Interface edits in an antibody Fv modelled against a Phenylobacterium NUDIX protein

The surface covered by the antibody lies mainly on the helices and trailing loop near the C-terminus of the target, a putative NUDIX family NTP pyrophosphohydrolase from Phenylobacterium. Nonpolar and charged side chains sit together on the helices, the trailing loop is rich in glycine and proline, and a loop from earlier in the chain borders the site.

Target sequence: MSAGKASSGANAGSAGLLVYRRRLDGPQVLLVHPGGPFWRGKELRAWSFPKGRIRQWEQPLAAARREFGEETGLEVDGPFLPLSPVRRSGGGLTFCWMTEADLDLSKARSNTFELMDRRGAPRSLPEIDAYEYCDAELALARIHKSLLPVLDEALRHLGVGPGRPVSGT

Starting Fv: VH: EVQLVESGAEVVKPGASVKMSCKASGYTFTKYSIHWIKQTPGQGLEWIGAIFPKNGRASYTQKFKVKATLTSDKSSSTAYMQLSSLTSEDSAVYFCARPFFSLSGEITYWGQGTSVTVSS VL: DIVMTQSPASLTVSLGQRATISCRASKSLPDDLDGVIHWYQQRPGQPPKLLIYLDILLNSGVPARFNGSGSGTDFTLNIHPVEEEDAATYYCQHYQGGRVTFGSGTKLEIK

Predicted structure:
């Protein structure tokens, strides 16, 4: 059973995928930086993991994998562990999964979006302009505040966080 | 598991000095700062300062800059606080503590507290 | 130096109701790690226990009836519904550059 369901007659949510890898000094989480002029030069509280809108009749995990592919050009095979959904500022929920993969980020390629410049001419920009595996402290510093609960839950599954570890108990 | 075990209660005379200890275990001692916090009965928490054992550097609030001296011993994984020129206003419980994340500084691990009583 | 002022200094709340504890910074805190607040619960005779970190994240074992919010100068801890075991003193804490500042404290009593 998926972590959540689309509400009858309600707006579509978002779905995302938090990819991690293990290193000798602890786990690292793949974060992405949004493209475009609004976010340029903003590092703290600006990063995310690949995510996007769930299409009509699309299962949330399928949407998370599709958005990951579109924003990174890479694939992950699972297994996928569901995380608790978070509420979006504009309404609806973001459904998230985590999975382990050590991806070659030099091969990452982003889809694009269009933005009109000041003269009204269209300009094509990447949705994602940077990809990085971050350790826990850097990830907590960089991630958008709305996604902190998802990141915190993922880190606890990986044995990182105040109090008793979630995994290994 | 991370543990901080403090030395026992002290009853001392005004004008004396006291040195208390905080024995750390369950983690790499040199990776995290040790913080010291004062609490007088019925009053709040007052940060004294912190020491980073890797390089031995300490920082203090202005109020405690002369009163307190923080040191550490890497070989025994022990932090120390010495309080000098004691007065009745120094009677309190003193906690040692450590954050979980160094960058965000949420104080997660606390010693049981060392009670200091200054009596004439 | 940042001063963290809590209000009220004490409050009494009936079982099942909402307790609201405010923490005000002496100047506006940035929207990054230099501007986050942590919350602690302390029962008599015990060291403080981390309750909420990074403004909003519940520590392991903390029930969902605890909620942290706020930014800038004003931060809030809400407890709803209040239960008997919530009788304690609550502290907010700011951290910047290795330096810690605790709030003045709020004593919660249950009637």

Antibody residues are marked HC (heavy chain) or LC (light chain) and numbered sequentially along each chain; unmarked residues belong to the target. All structures are computed, and each outcome comes from comparing predicted interfaces, with nothing measured. Every variant is built on and compared with the parent, the best design up to that point.

In the starting model, HC CDR3 reaches from target E137 and L140 to P162. LC CDR2 lies across L140, K145, L148, P149 and D152, while LC CDR1 meets L44 and A141.

Variant 1, LC N59D in CDR2, ranks lower than the starting design. The asparagine only grazes R156, P162 and G163, whereas the aspartate forms a hydrogen bond to the G163 backbone. The contacts alone do not explain the drop, although the cost of drawing a charged group out of water may exceed what the bond returns.

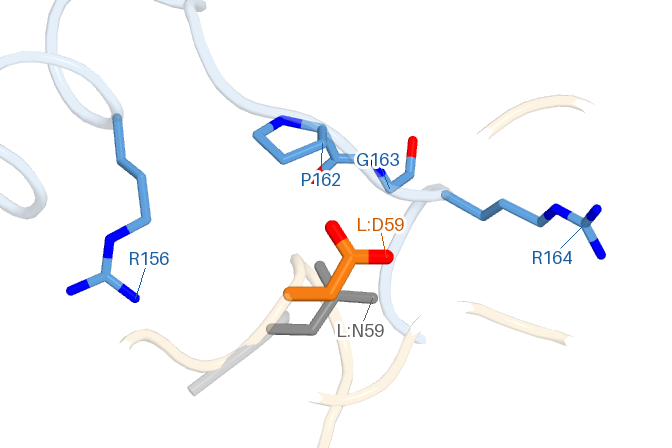
LC N59D is shown with the old side chain in gray, the new one in orange, and target R156, P162, G163 and R164 in blue. Here and below, any dashes link polar atoms that lie close in one sampled model; only those that persist from model to model count as bonds in the text.

Variant 2 pairs the framework edit LC Y53W with LC L58F in CDR2, and it ranks lower. The tyrosine rests on P162 and hydrogen bonds to D152 and R156. Tryptophan keeps P162 and reaches L140 but makes neither bond. LC F58 adds a backbone hydrogen bond to R156, which the leucine hardly reaches. Elsewhere, HC E106 meets P162 and LC S60 bonds to the R164 backbone, while LC G70 loses its bond to K145. Removal of the tyrosine hydroxyl is a plausible cause, but the two edits cannot be separated.

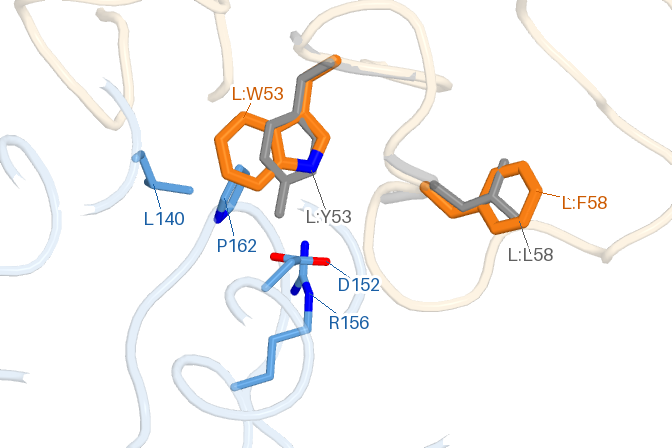
LC Y53W and LC L58F appear with target L140, D152, R156 and P162.

With HC T108A in CDR3, variant 3 also ranks below the starting design. Threonine sits against the ring of P162, and the smaller alanine makes only a glancing contact. This single edit suggests that even modest packing around the proline is useful.

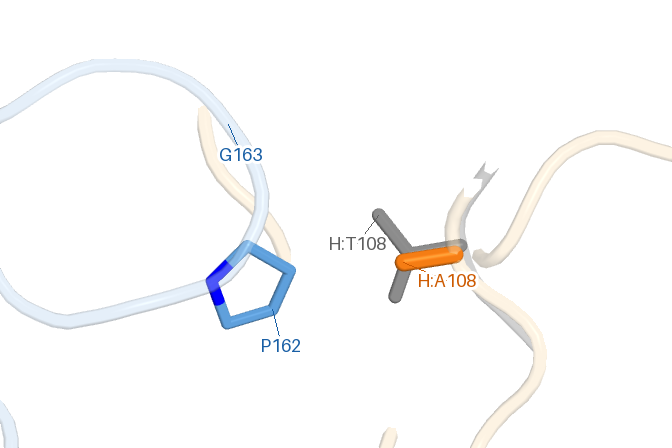
HC T108A is drawn beside target P162 and G163.

Variant 4, LC L33G in CDR1, ranks higher and becomes the parent. The leucine lies against A141; glycine gives up that contact and just brushes L44. No new interaction accounts for the gain. Removing the side chain may relieve crowding or let the loop adopt an easier backbone conformation.

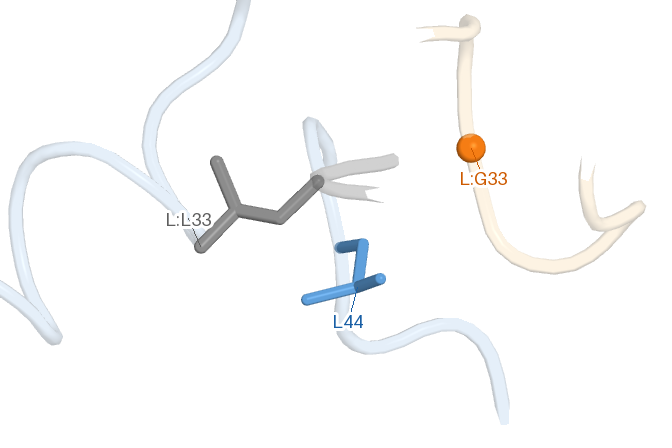
LC L33G is shown near target L44, with the earlier binder laid onto the variant's pose.

Variant 5 combines HC F100L and HC L103K in CDR3 with LC L57Y in CDR2, and ranks far lower. In the parent, HC F100 covers V160, G161 and P162, HC L103 lies against E137 and bonds to it through the backbone, and LC L57 fits against L148, P149 and D152. The variant cannot be placed reliably on the target, so its contacts are unknown. Three packing side chains change size or charge at once, and any of them could be responsible.

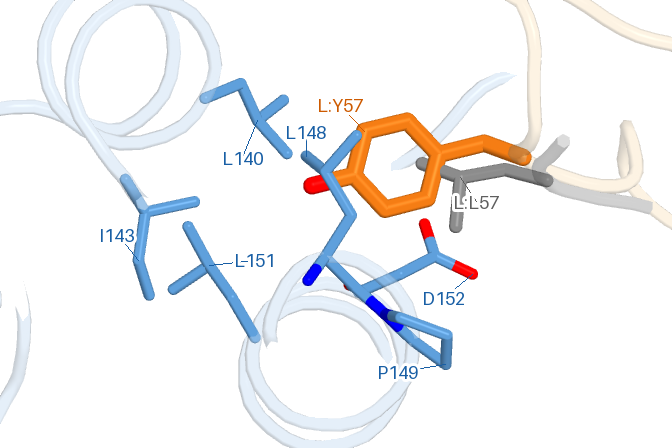
LC L57Y is laid onto the parent's pose among target residues including L148, P149 and D152.

LC G35D in CDR1 and LC S60W in CDR2 together make variant 6 rank higher, and both are carried forward. The serine only skims the trailing loop, whereas tryptophan spreads over G163, R164 and P165. LC D35 comes just within reach of K145, where glycine has no stable contact. LC L58 also gains a backbone hydrogen bond to R156, although HC F100 loses its packing with V160, and LC D55 and LC I56 lose theirs with K145. A broad ring suits the accessible backbone of a glycine- and proline-rich loop, but the tryptophan's contribution is not isolated here.

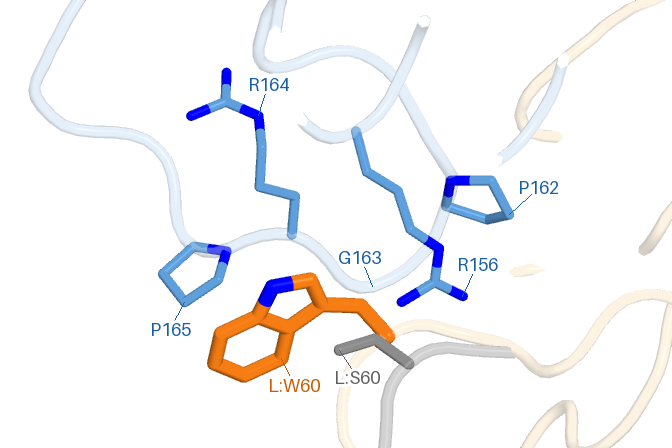
LC S60W appears alongside target R156 and the stretch from P162 to P165.

Variant 7, LC V36N in CDR1, ranks lower than this new parent. Valine and asparagine both make marginal contact with R45, and LC D55 regains its packing against K145, so the contacts offer no clear explanation. A nonpolar side chain may support this part of the antibody loop better than an amide does.

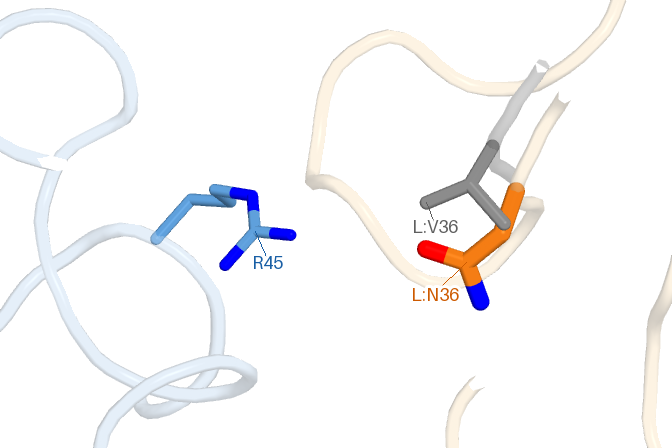
LC V36N is drawn next to target R45.

Variant 8 carries HC F100R and HC L103Y in CDR3 and LC L58Y in CDR2, and it ranks far below the parent. The original residues supply packing on G161 and P162, contact with E137, and a backbone bond to R156, respectively. No dependable arrangement of the complex emerges for the variant. Arginine may be a poor substitute for a ring lying on glycine and proline, but either tyrosine could also disturb the fit.

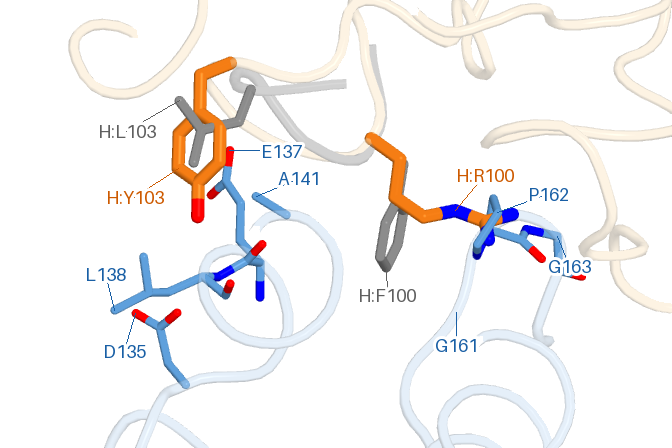
HC L103Y and HC F100R are laid onto the parent's pose near target E137, L138, A141, G161 and P162.

Variant 9, with HC F101S in CDR3, LC V36T in CDR1 and LC I56R in CDR2, ranks lower. The phenylalanine spans A136, E137, L140 and V160, of which serine retains only E137. Threonine loses the faint contact with R45, and arginine replaces packing on P149 with a positive charge close to K145. The heavy chain contacts also shift: HC S102 and HC L103 lose their backbone bonds to E137, HC L103 moves to L138, and HC Y32 engages E137. Reduced packing and charge repulsion are both credible causes.

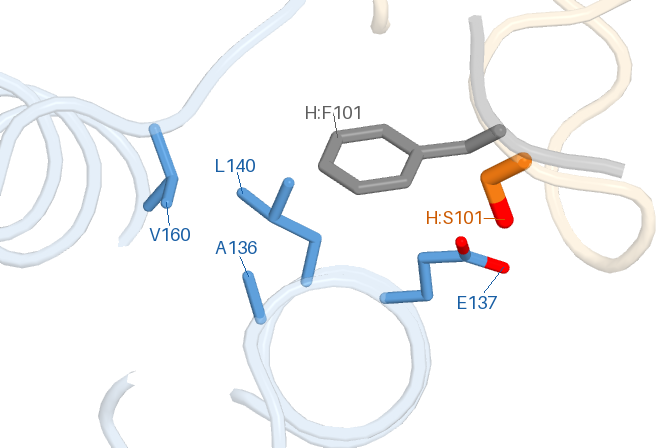
HC F101S is shown with target A136, E137, L140 and V160.

Variant 10 introduces LC D32N and LC G33N in CDR1 and LC L54M in CDR2, and ranks about level with the parent, which is kept. Both CDR1 positions remain at the fringe of L44 and R45, and methionine covers L140 and L148 as leucine does. The result fits a tolerant loop edge and a nonpolar patch that accepts either side chain, though opposing effects could be cancelling.

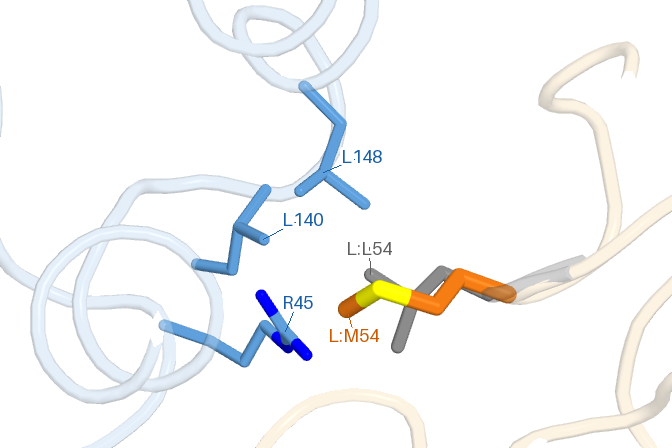
LC L54M appears with target R45, L140 and L148.

HC F101N in CDR3 and LC W60T in CDR2 leave variant 11 ranking far lower. Two aromatic contacts are removed together, the phenylalanine's with A136, E137, L140 and V160 and the tryptophan's with G163, R164 and P165. The resulting model is too uncertain to show what the smaller polar residues do, and the loss cannot be assigned to either edit alone.

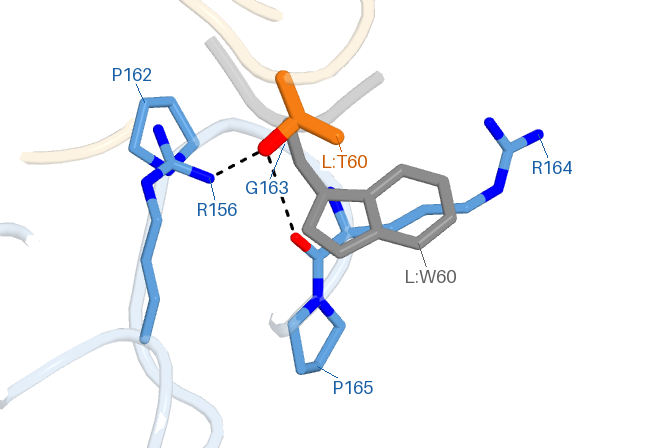
LC W60T is drawn with target R156, P162, G163, R164 and P165.

Variant 12 changes three consecutive CDR3 residues through HC F100W, HC F101N and HC S102K; it ranks higher and takes over as parent. Tryptophan keeps the phenylalanine's contacts with G161 and P162 and extends to L140 and V160, previously covered by HC F101. HC N101 lies against E137 and hydrogen bonds to its backbone. Lysine preserves the serine's backbone bond to E137 and adds a salt bridge. As in variant 9, HC Y32 packs against and bonds to E137 while HC L103 leaves it for L138.

HC F101N thus occurs in both a much lower-ranking variant and a higher-ranking one. One reading is that asparagine is acceptable when a larger neighbour takes over the nonpolar surface, although the presence of LC W60 and the new lysine also distinguishes this design from variant 11.

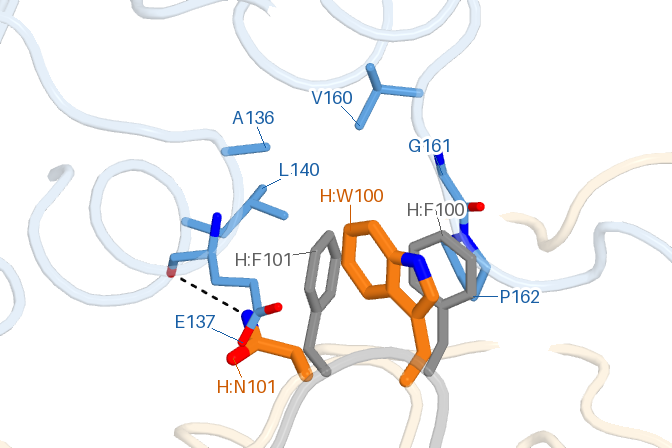
HC F100W and HC F101N are shown among target A136, E137, L140, V160, G161 and P162.

Variant 13, comprising HC Y32N in CDR1, HC K102R in CDR3 and LC G33F in CDR1, ranks lower. The tyrosine and lysine both hold E137 in the parent, and neither replacement keeps a lasting contact with the target, even though arginine retains the positive charge. Phenylalanine adds packing against L44, R45 and A141, where glycine offers almost none, while LC N59 loses a bond it makes in the parent to the G163 backbone. Releasing E137 probably matters, and variant 4 suggests that a large nonpolar residue at LC position 33 may carry its own cost.

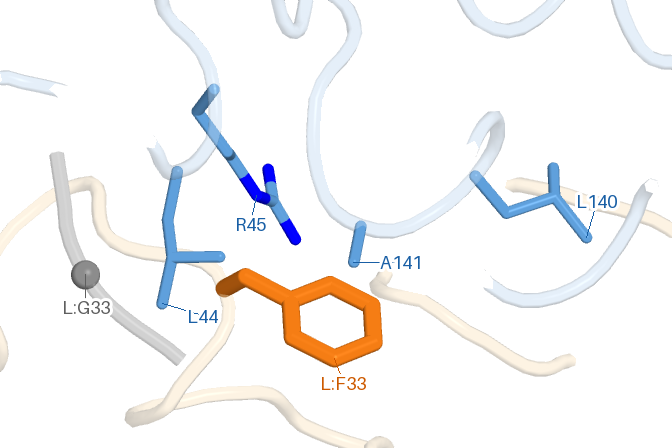
LC G33F appears near target L44, R45, L140 and A141, with the parent laid onto the variant's pose.

With HC N101S and HC T108S in CDR3 and LC Y53I in the framework, variant 14 ranks far lower. HC S101 still meets E137 but lacks the asparagine's bond to its backbone. HC S108 makes little contact with P162, much like alanine in variant 3. Isoleucine stays on P162 but cannot reproduce the tyrosine's bond to D152. In addition, HC W100 trades V160 for A136 and E137, HC E106 reaches P162, HC K102 loses its salt bridge, and LC D35 loses a backbone bond to K145. The large drop may reflect these losses accumulating.

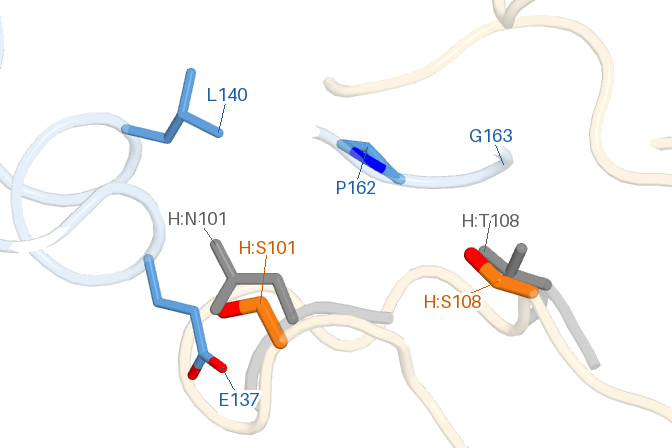
HC N101S and HC T108S are drawn with target E137, L140, P162 and G163.

Variant 15 brings together HC L103I in CDR3, LC V36W in CDR1 and LC I56L in CDR2, and ranks higher, so all three are kept. HC I103 adds L44 to the leucine's contacts with L138 and A141. Tryptophan lies against R45 and A141, where valine only approaches R45 and K145. LC L56 extends the contact with P149 to K145 and L148. Nearby, LC D31 gains a backbone bond to R45 and packing on K145, and HC W100 reaches E137, while LC D35 loses its bond to K145 and LC N59 its packing on P162. Each edit broadens a contact, so fuller coverage is a reasonable explanation for their joint effect.

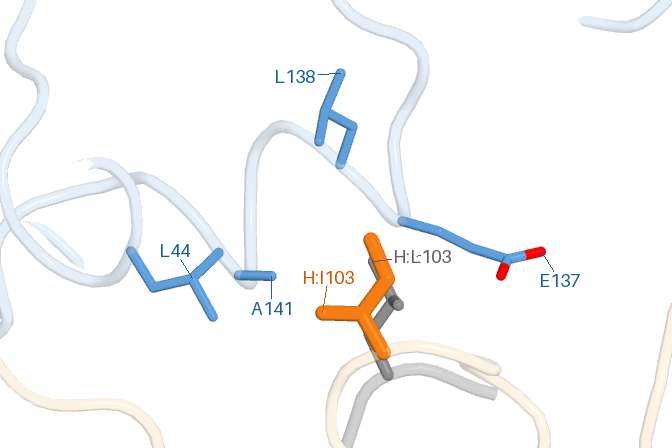
HC L103I is shown with target L44, E137, L138 and A141.

Variant 15 is the best design overall, ranking far higher than the starting Fv with a confidently predicted interface. It carries HC F100W, HC F101N, HC S102K and HC L103I, along with LC L33G, LC G35D, LC V36W, LC I56L and LC S60W.

Final Fv: VH: EVQLVESGAEVVKPGASVKMSCKASGYTFTKYSIHWIKQTPGQGLEWIGAIFPKNGRASYTQKFKVKATLTSDKSSSTAYMQLSSLTSEDSAVYFCARPWNKISGEITYWGQGTSVTVSS VL: DIVMTQSPASLTVSLGQRATISCRASKSLPDDGDDWIHWYQQRPGQPPKLLIYLDLLLNWGVPARFNGSGSGTDFTLNIHPVEEEDAATYYCQHYQGGRVTFGSGTKLEIK

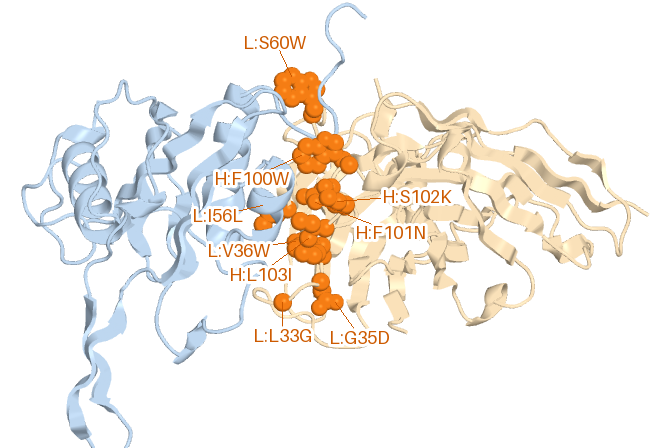
The whole final complex is shown with the target in pale blue, the antibody in pale orange, and side chains that differ from the start as orange spheres.

The predictions favor a binder that lays aromatic rings along the target's trailing loop: HC W100 over V160 to P162 and neighbouring L140, LC W60 over G163 to P165, and LC Y53 on P162 with a hydrogen bond to D152. HC T108 adds to the packing around that proline. On the helices they favor aliphatic side chains, with HC I103 at L138 and A141 and leucines at LC positions 54, 56 and 57 around L148, while LC W36 spans A141 and R45. The charged residues call for complementary partners. HC Y32, HC N101 and HC K102 surround E137, and LC D31, LC D32 and LC D55 form salt bridges with the basic group of K42, R45 and K145.

The predictions disfavor shrinking HC T108, leucine in place of glycine at LC position 33, asparagine at LC position 36 and aspartate at LC position 59. With less certainty, because the edits come in combinations, they also argue against replacing LC Y53, removing the rings at HC position 100 or LC position 60, giving up the bonds to E137, and placing a positive charge beside K145.